# Shaping a helical minibinder against a terminase small subunit

The target is the terminase small subunit from Bacillota, possibly just one domain of it: MSGLRLSEKQQQFVIEYIDCGDAQLAATRAGYGRNIQHRAEVLMSNPYIVREIARQQHLLEQATVIKGWYDYLQARKRGNHD

The starting design is a minibinder of 91 residues: SSIEEKARRLARELVRAADANDEDANNAAQERLDSLAEEIEAEAADDEDEADAEGKRFLVATLRSLASNIGGKSGKYVKKRIKKTLREILN

The two are predicted to dock like this:
Amino acid sequence: MSGLRLSEKQQQFVIEYIDCGDAQLAATRAGYGRNIQHRAEVLMSNPYIVREIARQQHLLEQATVIKGWYDYLQARKRGNHD
Amino acid sequence: SSIEEKARRLARELVRAADANDEDANNAAQERLDSLAEEIEAEAADDEDEADAEGKRFLVATLRSLASNIGGKSGKYVKKRIKKTLREILN
């Protein structure tokens, strides 16, 4: 499905939420004004926003797995020098 | 060493895929990532340590999944965060 788009403000919310883990703070940083608690609840209830958060978190975790592989190889290299 | 070289190649090609701004650049990065994945798979098939071999196969699956997603419609922020993580390898 290639046509799914979040608004620029929704995209900024996703970015801020992944950075800080706090929906109200993320909504504030993304430029939502009044009723931040309510706005954050609405944003986190939007299935397209929640799916994009999960997708981006998964990509970040995959990068962490690759670094873990690097660390494992470095540890094995040190063990091979015993 | 070959360990550092493989890790650096992996990180560089993932960054190139994340930075690709046209189809040709993305395809080139994806081809090099696929070649690296095949190299690691061949090493896994030849590995005497079953835990090592399994780890390499898991890494290849992870690499292919990440390469497929990062070359597509990933946002600029995701790419920035991924590059930050990979910088720990490139240093």

The site is mostly a helical stretch of the target, from about Arg55 to Lys77, with a neighbouring patch around Ile15. Nonpolar residues such as Leu59, Ala63, Val65, Ile66 and Trp69 lie among polar ones such as Gln56, Gln62, Lys67 and Arg76. The binder initially meets them with helices 1, 3 and 4.

All structures and binding effects here are computational predictions, with no experimental measurements behind them. Each trial modifies the reference, meaning the best design so far, and is compared with it.

## 1. K56T/T62A

K56T/T62A is predicted to reduce affinity sharply. Both positions are on binder helix 3, where Lys56 has no persistent target contact and Thr62 rests against the target's Gln62 and Val65. Alanine would fill less of that space, but the variant has no reliable pose and the two effects cannot be separated.

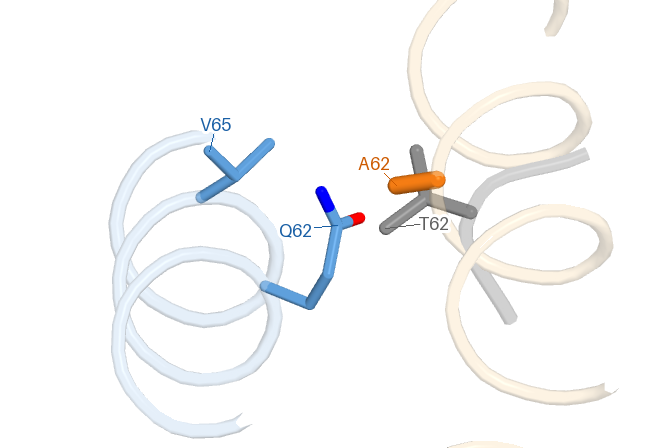
T62A beside the target's Gln62 and Val65, with the old side chain gray, the new one orange and target residues blue. Each close-up shows one of several predicted models, with close polar atoms joined by dashes; the discussion ignores those that don't recur across predictions.

## 2. A7F/E88M

What A7F/E88M produces is weaker predicted binding. Ala7, on binder helix 1, sits against the target's Tyr70, where a phenyl ring may be hard to fit. Glu88, on helix 4, forms a salt bridge with the target's Lys67 that methionine cannot make. With the variant's placement uncertain, both explanations are inferences.

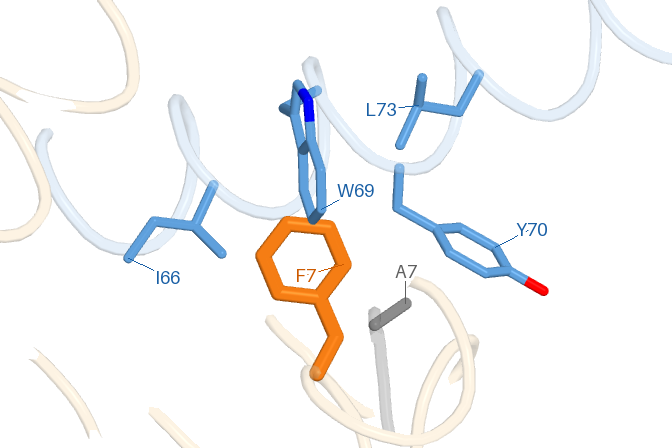
A7F near the target's Ile66, Trp69, Tyr70 and Leu73, with the variant laid onto the earlier pose.

## 3. L66V/E88D

Swap in L66V/E88D and the design ends up a much weaker binder in the model, without a dependable pose. The binder's Leu66, on helix 3, normally lies against the target's Leu59 and Gln62. Valine is shorter and less comfortable in a helix, while aspartate keeps the charge of Glu88 but has less reach toward the target's Lys67. Either shortening could matter.

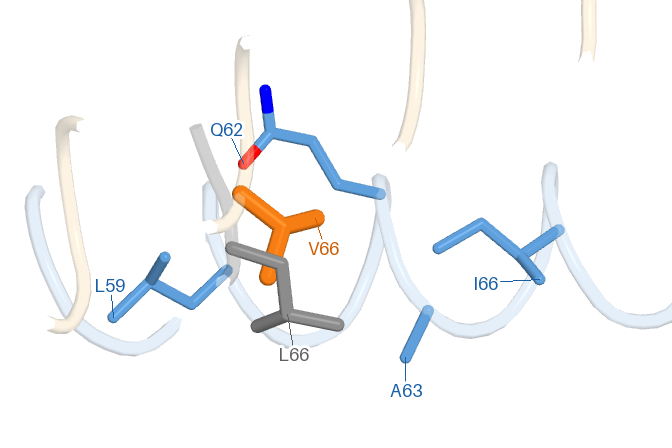
L66V with the target's Leu59, Gln62, Ala63 and Ile66.

## 4. A61R/K73L

A61R/K73L is computed to enhance affinity and becomes the reference. Lys73, in the binder's loop between helices 3 and 4, only grazes the target's Arg55, whereas leucine settles against the target's Gln56 and Leu59. Trading a positive charge near arginine for nonpolar packing is a plausible gain. Position 61 on helix 3 makes no lasting target contact as either residue, though an indirect contribution remains possible.

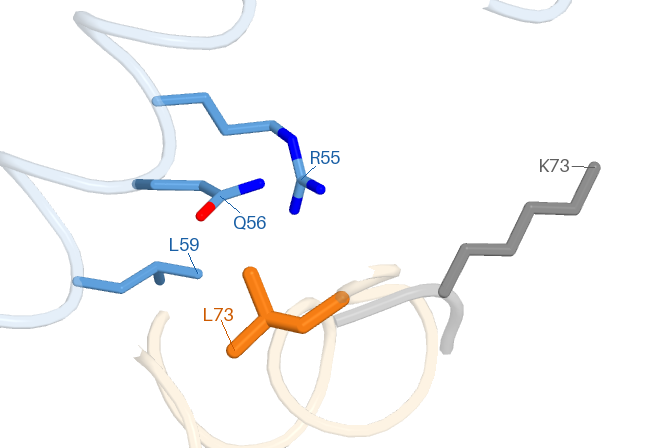
K73L near the target's Arg55, Gln56 and Leu59, with the old binder laid onto the new pose.

## 5. E4R/L63N

E4R/L63N gives weaker predicted binding. On binder helix 1, Glu4 pairs with the target's Lys77 in the current reference. Arginine gives up that salt bridge and lies against the target's Tyr70 and Gln74 instead. Position 63 only brushes the target's Ile66 before and after, but asparagine may support helix 3 less well than leucine does.

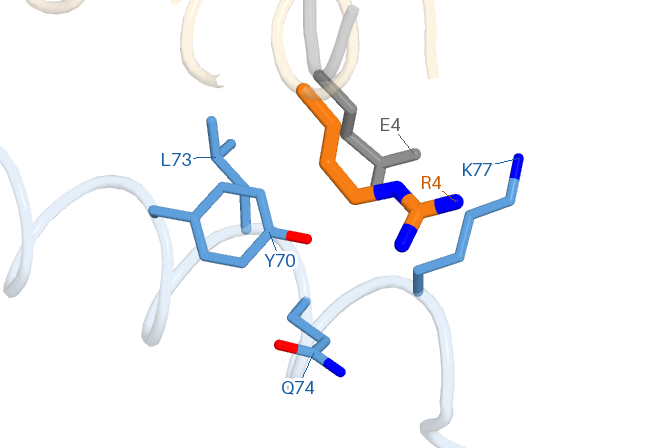
E4R with the target's Tyr70, Leu73, Gln74 and Lys77.

## 6. R8K/T62A

With R8K/T62A, the design is expected to be a far weaker binder, and no trustworthy pose emerges. Arg8, on binder helix 1, hydrogen-bonds to the target's Tyr70, and lysine might not reproduce that geometry. The binder's Thr62 here covers the target's Gln62, Val65 and Ile66. A second setback involving T62A casts suspicion on it without isolating it.

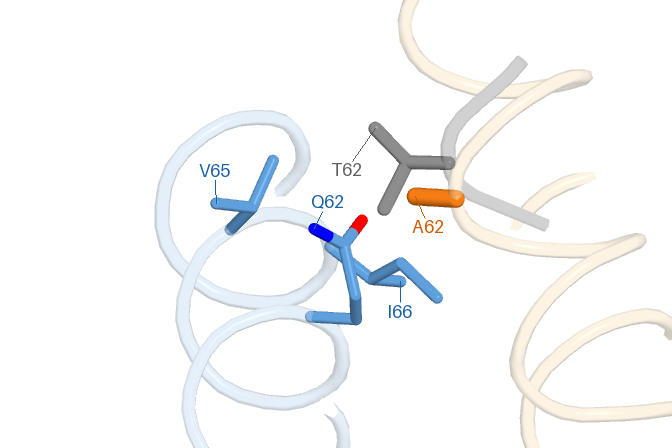
T62A against the target's Gln62, Val65 and Ile66.

## 7. Y77R/V78T

Y77R/V78T is an affinity-enhancing change in the prediction, and both helix 4 substitutions carry forward. The binder's Tyr77 touches the target's Ile15 and hydrogen-bonds to Asp19. Arginine keeps the Ile15 contact and forms a salt bridge with Glu16 instead. Thr78, similar in shape to valine, preserves packing on the target's Gln56 and Leu60 while adding a hydrogen bond to Gln56. Each makes a new polar interaction without sacrificing packing, so either could explain the gain.

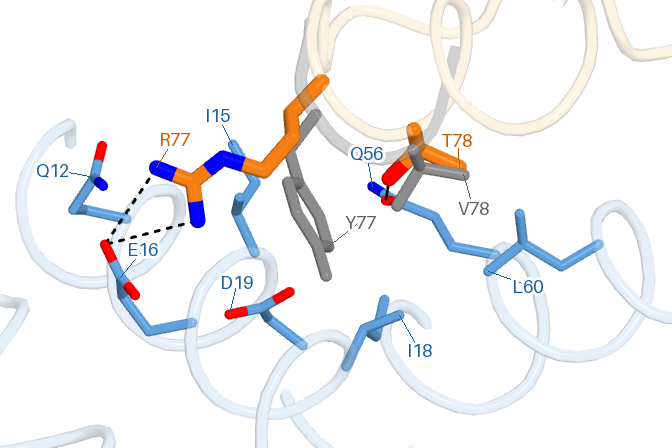
Y77R and V78T among the target's Gln12, Ile15, Glu16, Ile18, Asp19, Gln56 and Leu60.

## 8. F58Q/T62A

What F58Q/T62A yields is weaker modelled binding. On binder helix 3, Phe58 covers the target's Val65, which glutamine hardly reaches. Ala62 retains the target's Val65 and Ile66 but loses Gln62.

Elsewhere, the binder's Ser65 gains contacts with the target's His58 and Gln62, and the backbone of Gly72 hydrogen-bonds to the target's Arg55. However, Ile3 and Ala7 on helix 1 lose their packing on the target's Trp69, Leu73 and Tyr70. The new contacts apparently do not repay the lost nonpolar coverage.

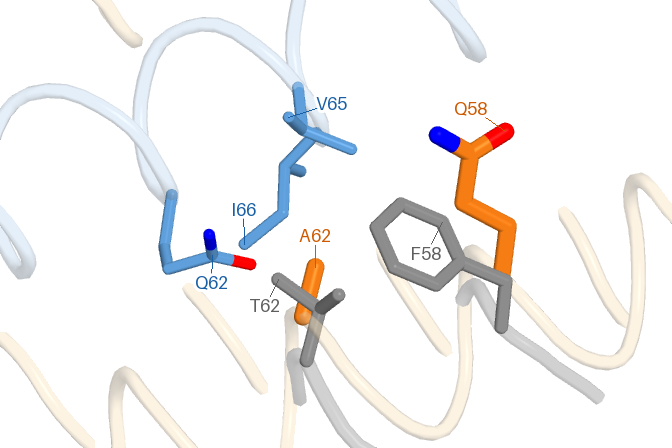
F58Q and T62A facing the target's Gln62, Val65 and Ile66.

## 9. R81L/I89V

Put in R81L/I89V and the predicted result is a much weaker binder with no settled pose. On binder helix 4, Arg81 lies along the target's Leu60, and Ile89 fits against Ile66, Lys67 and Tyr70. Valine could underfill that patch. Leucine looks a reasonable partner for Leu60, but lacks the length and solvent-friendly tip of arginine.

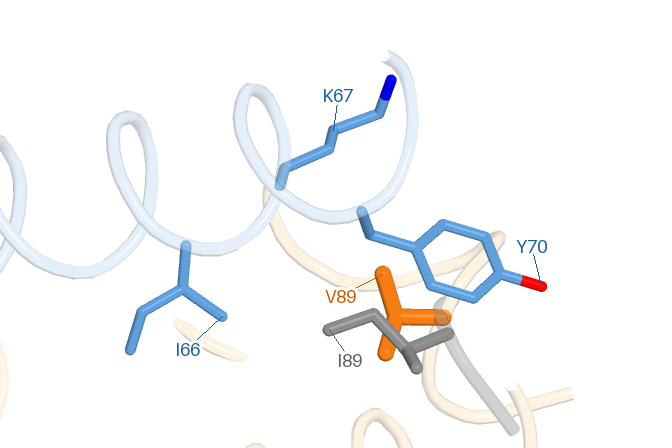
I89V beside the target's Ile66, Lys67 and Tyr70.

## 10. N26Y/R77I

N26Y/R77I is computed to be strongly affinity-reducing. Isoleucine at binder position 77 still touches the target's Ile15, but the salt bridge to Glu16 is gone. Position 26, on helix 2, stays out of regular contact with the target. The lost charge pair is the visible explanation, although Tyr26 could affect the binder's own fold.

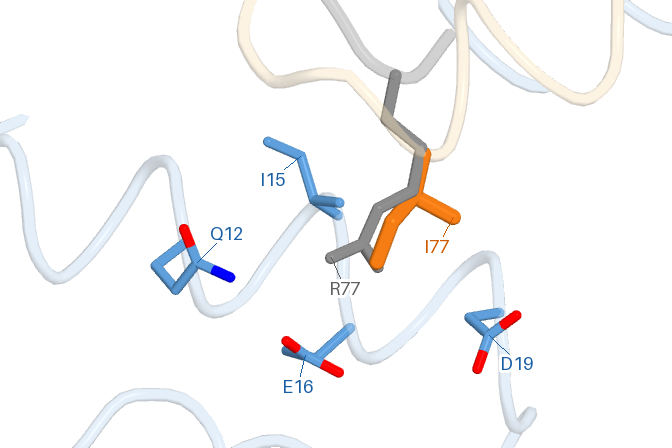
R77I near the target's Gln12, Ile15, Glu16 and Asp19.

## 11. D52W/R81M

D52W/R81M produces much weaker predicted binding. Asp52, on binder helix 3, forms a salt bridge with the target's Arg76. Tryptophan instead spreads over Leu73, Arg76 and Lys77, while the binder's Asp49 takes up the charge pairing. Met81 keeps the contact with the target's Leu60.

Meanwhile, the binder's Ile3 and Ala7 come away from the target's Trp69, and Leu10 from Ile66. The large ring may be gaining local contact at the expense of helix 1, though R81M could share responsibility.

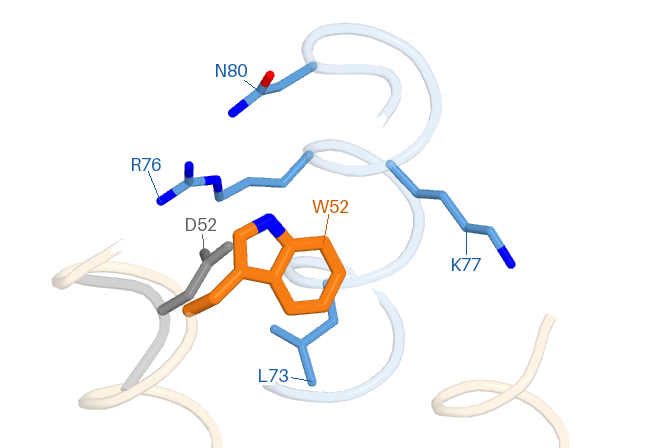
D52W with the target's Leu73, Arg76, Lys77 and Asn80, the old binder laid onto the new pose.

## 12. R8K/T85I

Swap in R8K/T85I and the design is expected to bind about like the reference, which stays unchanged. Binder position 8 now only skims the target's Tyr70 as either residue. On helix 4, Ile85 meets the target's Ala63 and Lys67 just as threonine does, while neighbouring Leu86 loses the target's Ile66. The extra hydrophobicity brings no evident benefit. Tolerance of R8K here also points toward T62A in trial 6, although the reference has changed since.

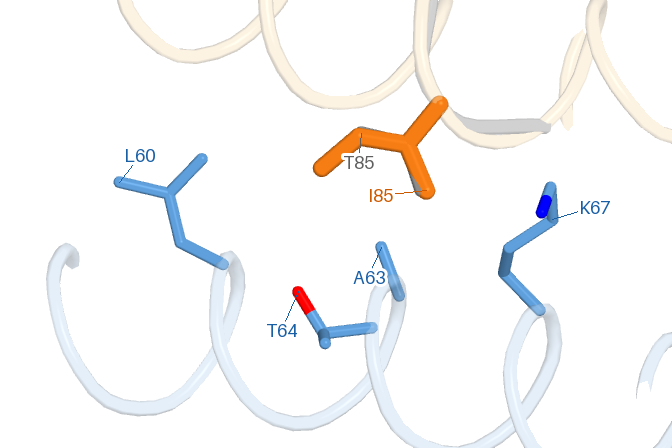
T85I with the target's Leu60, Ala63, Thr64 and Lys67.

## 13. L59W/N69T

L59W/N69T is predicted to lower affinity greatly, leaving the pose unresolved. On helix 3, the binder's Leu59 contacts the target's Ile66 and Trp69, and Asn69 rests on the target's Leu59. Tryptophan may be too bulky for the first site, and branched threonine may fit the second poorly.

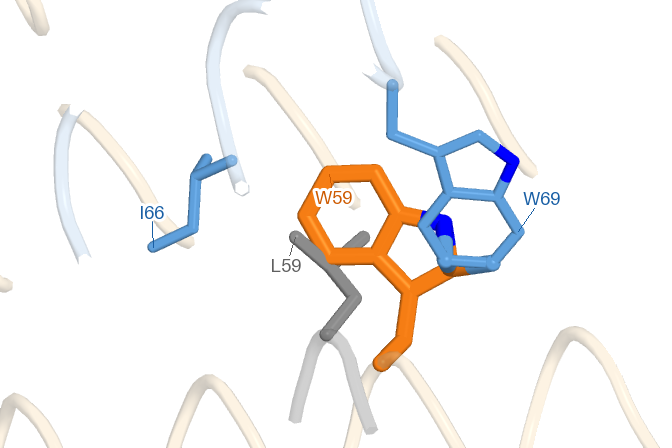
The binder's L59W next to the target's Ile66 and Trp69.

## 14. L10F/I89E

What L10F/I89E gives is far weaker computed binding, with no convincing placement. The binder's Leu10, on helix 1, and Ile89 both touch the target's Ile66, with Ile89 also reaching Lys67 and Tyr70. Phenylalanine could crowd this shared patch, and glutamate brings a charge onto largely nonpolar surface, even with a lysine nearby.

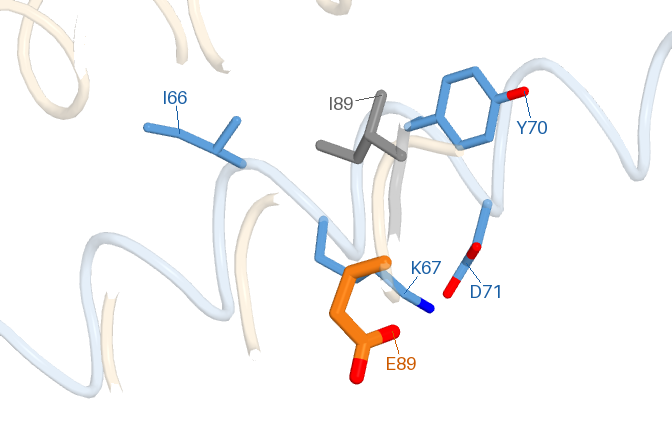
I89E near the target's Ile66, Lys67, Tyr70 and Asp71, with the variant laid onto the earlier pose.

## 15. L59A

Make L59A and the design ends up a stronger predicted binder, becoming the new reference. Alanine on binder helix 3 gives up the target's Ile66 but keeps Trp69. Elsewhere, the binder's Ile40 on helix 2 reaches the target's Trp69, Arg8 settles against Tyr70, and loop residue Asp49 pairs with Arg76.

Because this substitution comes alone, it earns the credit. A smaller side chain probably lets the surrounding helices close around the target's Trp69, which also fits the setback with tryptophan in trial 13.

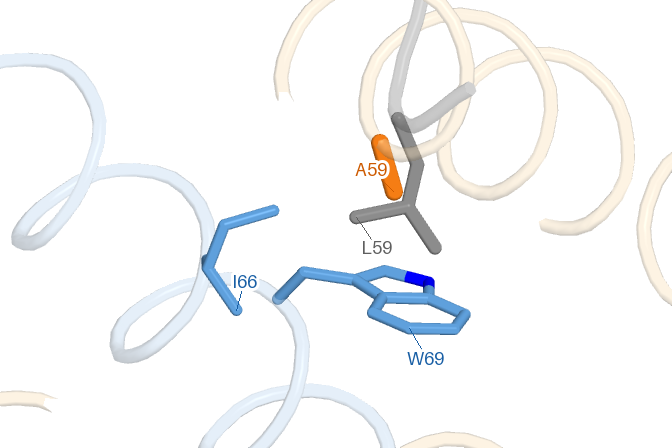
The binder's L59A next to the target's Ile66 and Trp69.

## 16. T62H/I82K

T62H/I82K is a strongly affinity-reducing change in the model, and the pose becomes uncertain. Histidine may not fit where the binder's compact Thr62 meets the target's Gln62, Val65 and Ile66. On binder helix 4, Ile82 nestles against the target's Leu59, Leu60 and Ala63, an unfavourable setting for the charge of lysine. Either could be enough.

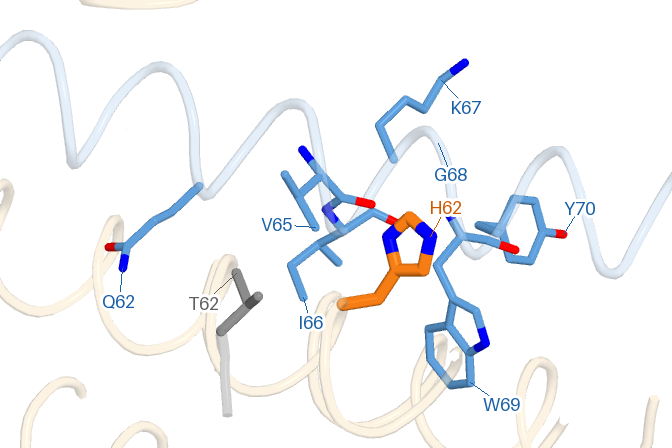
T62H near the target's Gln62, Val65, Ile66, Lys67, Gly68, Trp69 and Tyr70, with the variant laid onto the earlier pose.

## 17. S65N/G72S

S65N/G72S produces tighter predicted binding and becomes the reference. On binder helix 3, Asn65 keeps serine's hydrogen bond to the target's Gln62 and adds packing against it. Ser72 hydrogen-bonds to the target's Arg55, which glycine scarcely touches. The binder's Asn69 also gains a hydrogen bond to Arg55, and loop residue Ser74 gains one to the target's Gln11. The pair appears to extend a polar network, though neither substitution is tested alone.

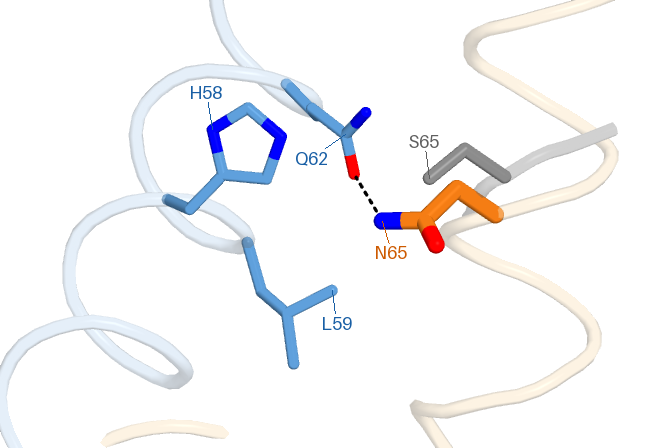
S65N with the target's His58, Leu59 and Gln62.

## 18. G55K/N69I

With G55K/N69I, the design is expected to be a much weaker binder and cannot be placed reliably. Gly55, on binder helix 3, lies just within reach of the target's Trp69, so a long lysine could crowd that region. The binder's Asn69 touches the target's Leu59 and hydrogen-bonds to Arg55, a bond the isoleucine side chain cannot supply.

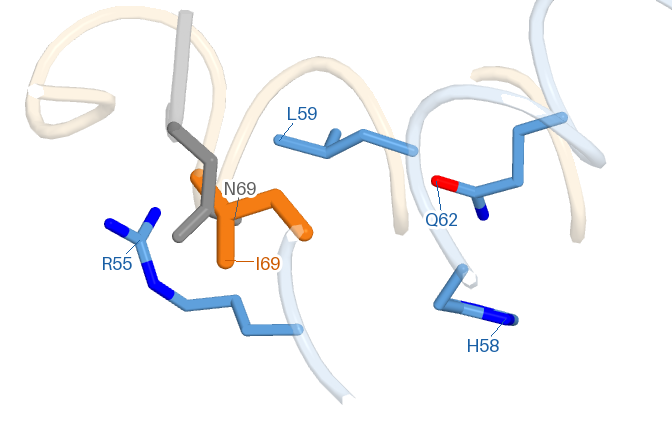
N69I with the target's Arg55, His58, Leu59 and Gln62.

## What the target wants from a binder

The best design comes from trial 17 and carries L59A/A61R/S65N/G72S/K73L/Y77R/V78T. Its modelled interface is confident, and it is predicted to bind far better than the start.

Its sequence is: SSIEEKARRLARELVRAADANDEDANNAAQERLDSLAEEIEAEAADDEDEADAEGKRFAVRTLRNLASNIGSLSGKRTKKRIKKTLREILN

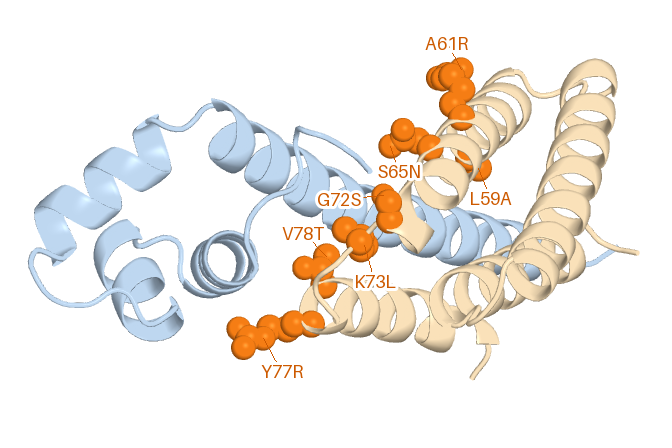
The final complex, with the target pale blue, the binder pale orange and side chains that differ from the start as orange spheres.

The predictions favor closely fitted coverage of the target's nonpolar stripe. The binder's Leu66, Leu73 and Ile82 surround the target's Leu59, Phe58 covers Val65, and Leu10, Thr62, Leu86 and Ile89 gather around Ile66. Near the target's Trp69 and Tyr70, they favor small binder residues, most clearly Ala59 and probably Gly55 and Ala7, leaving room for Ile3 and Ile40 to pack.

Around that stripe, they favor matched polar partners. The binder's Asn65 serves the target's Gln62, Asn69 and Ser72 serve Arg55, and Thr78 serves Gln56. Acidic Asp49 and Asp52 complement the target's Arg76, while the binder's Arg77 both covers Ile15 and pairs with Glu16.

The predictions disfavor bulky rings at binder positions 7, 10, 52 and 59, charges at 82 and 89, shortening at 66 and 89, and replacing Thr62, Asn69 or Arg81. They also argue against trading a salt bridge for nonpolar contact. These warnings all come from paired substitutions, so they are less certain for any single position than the case for alanine at 59.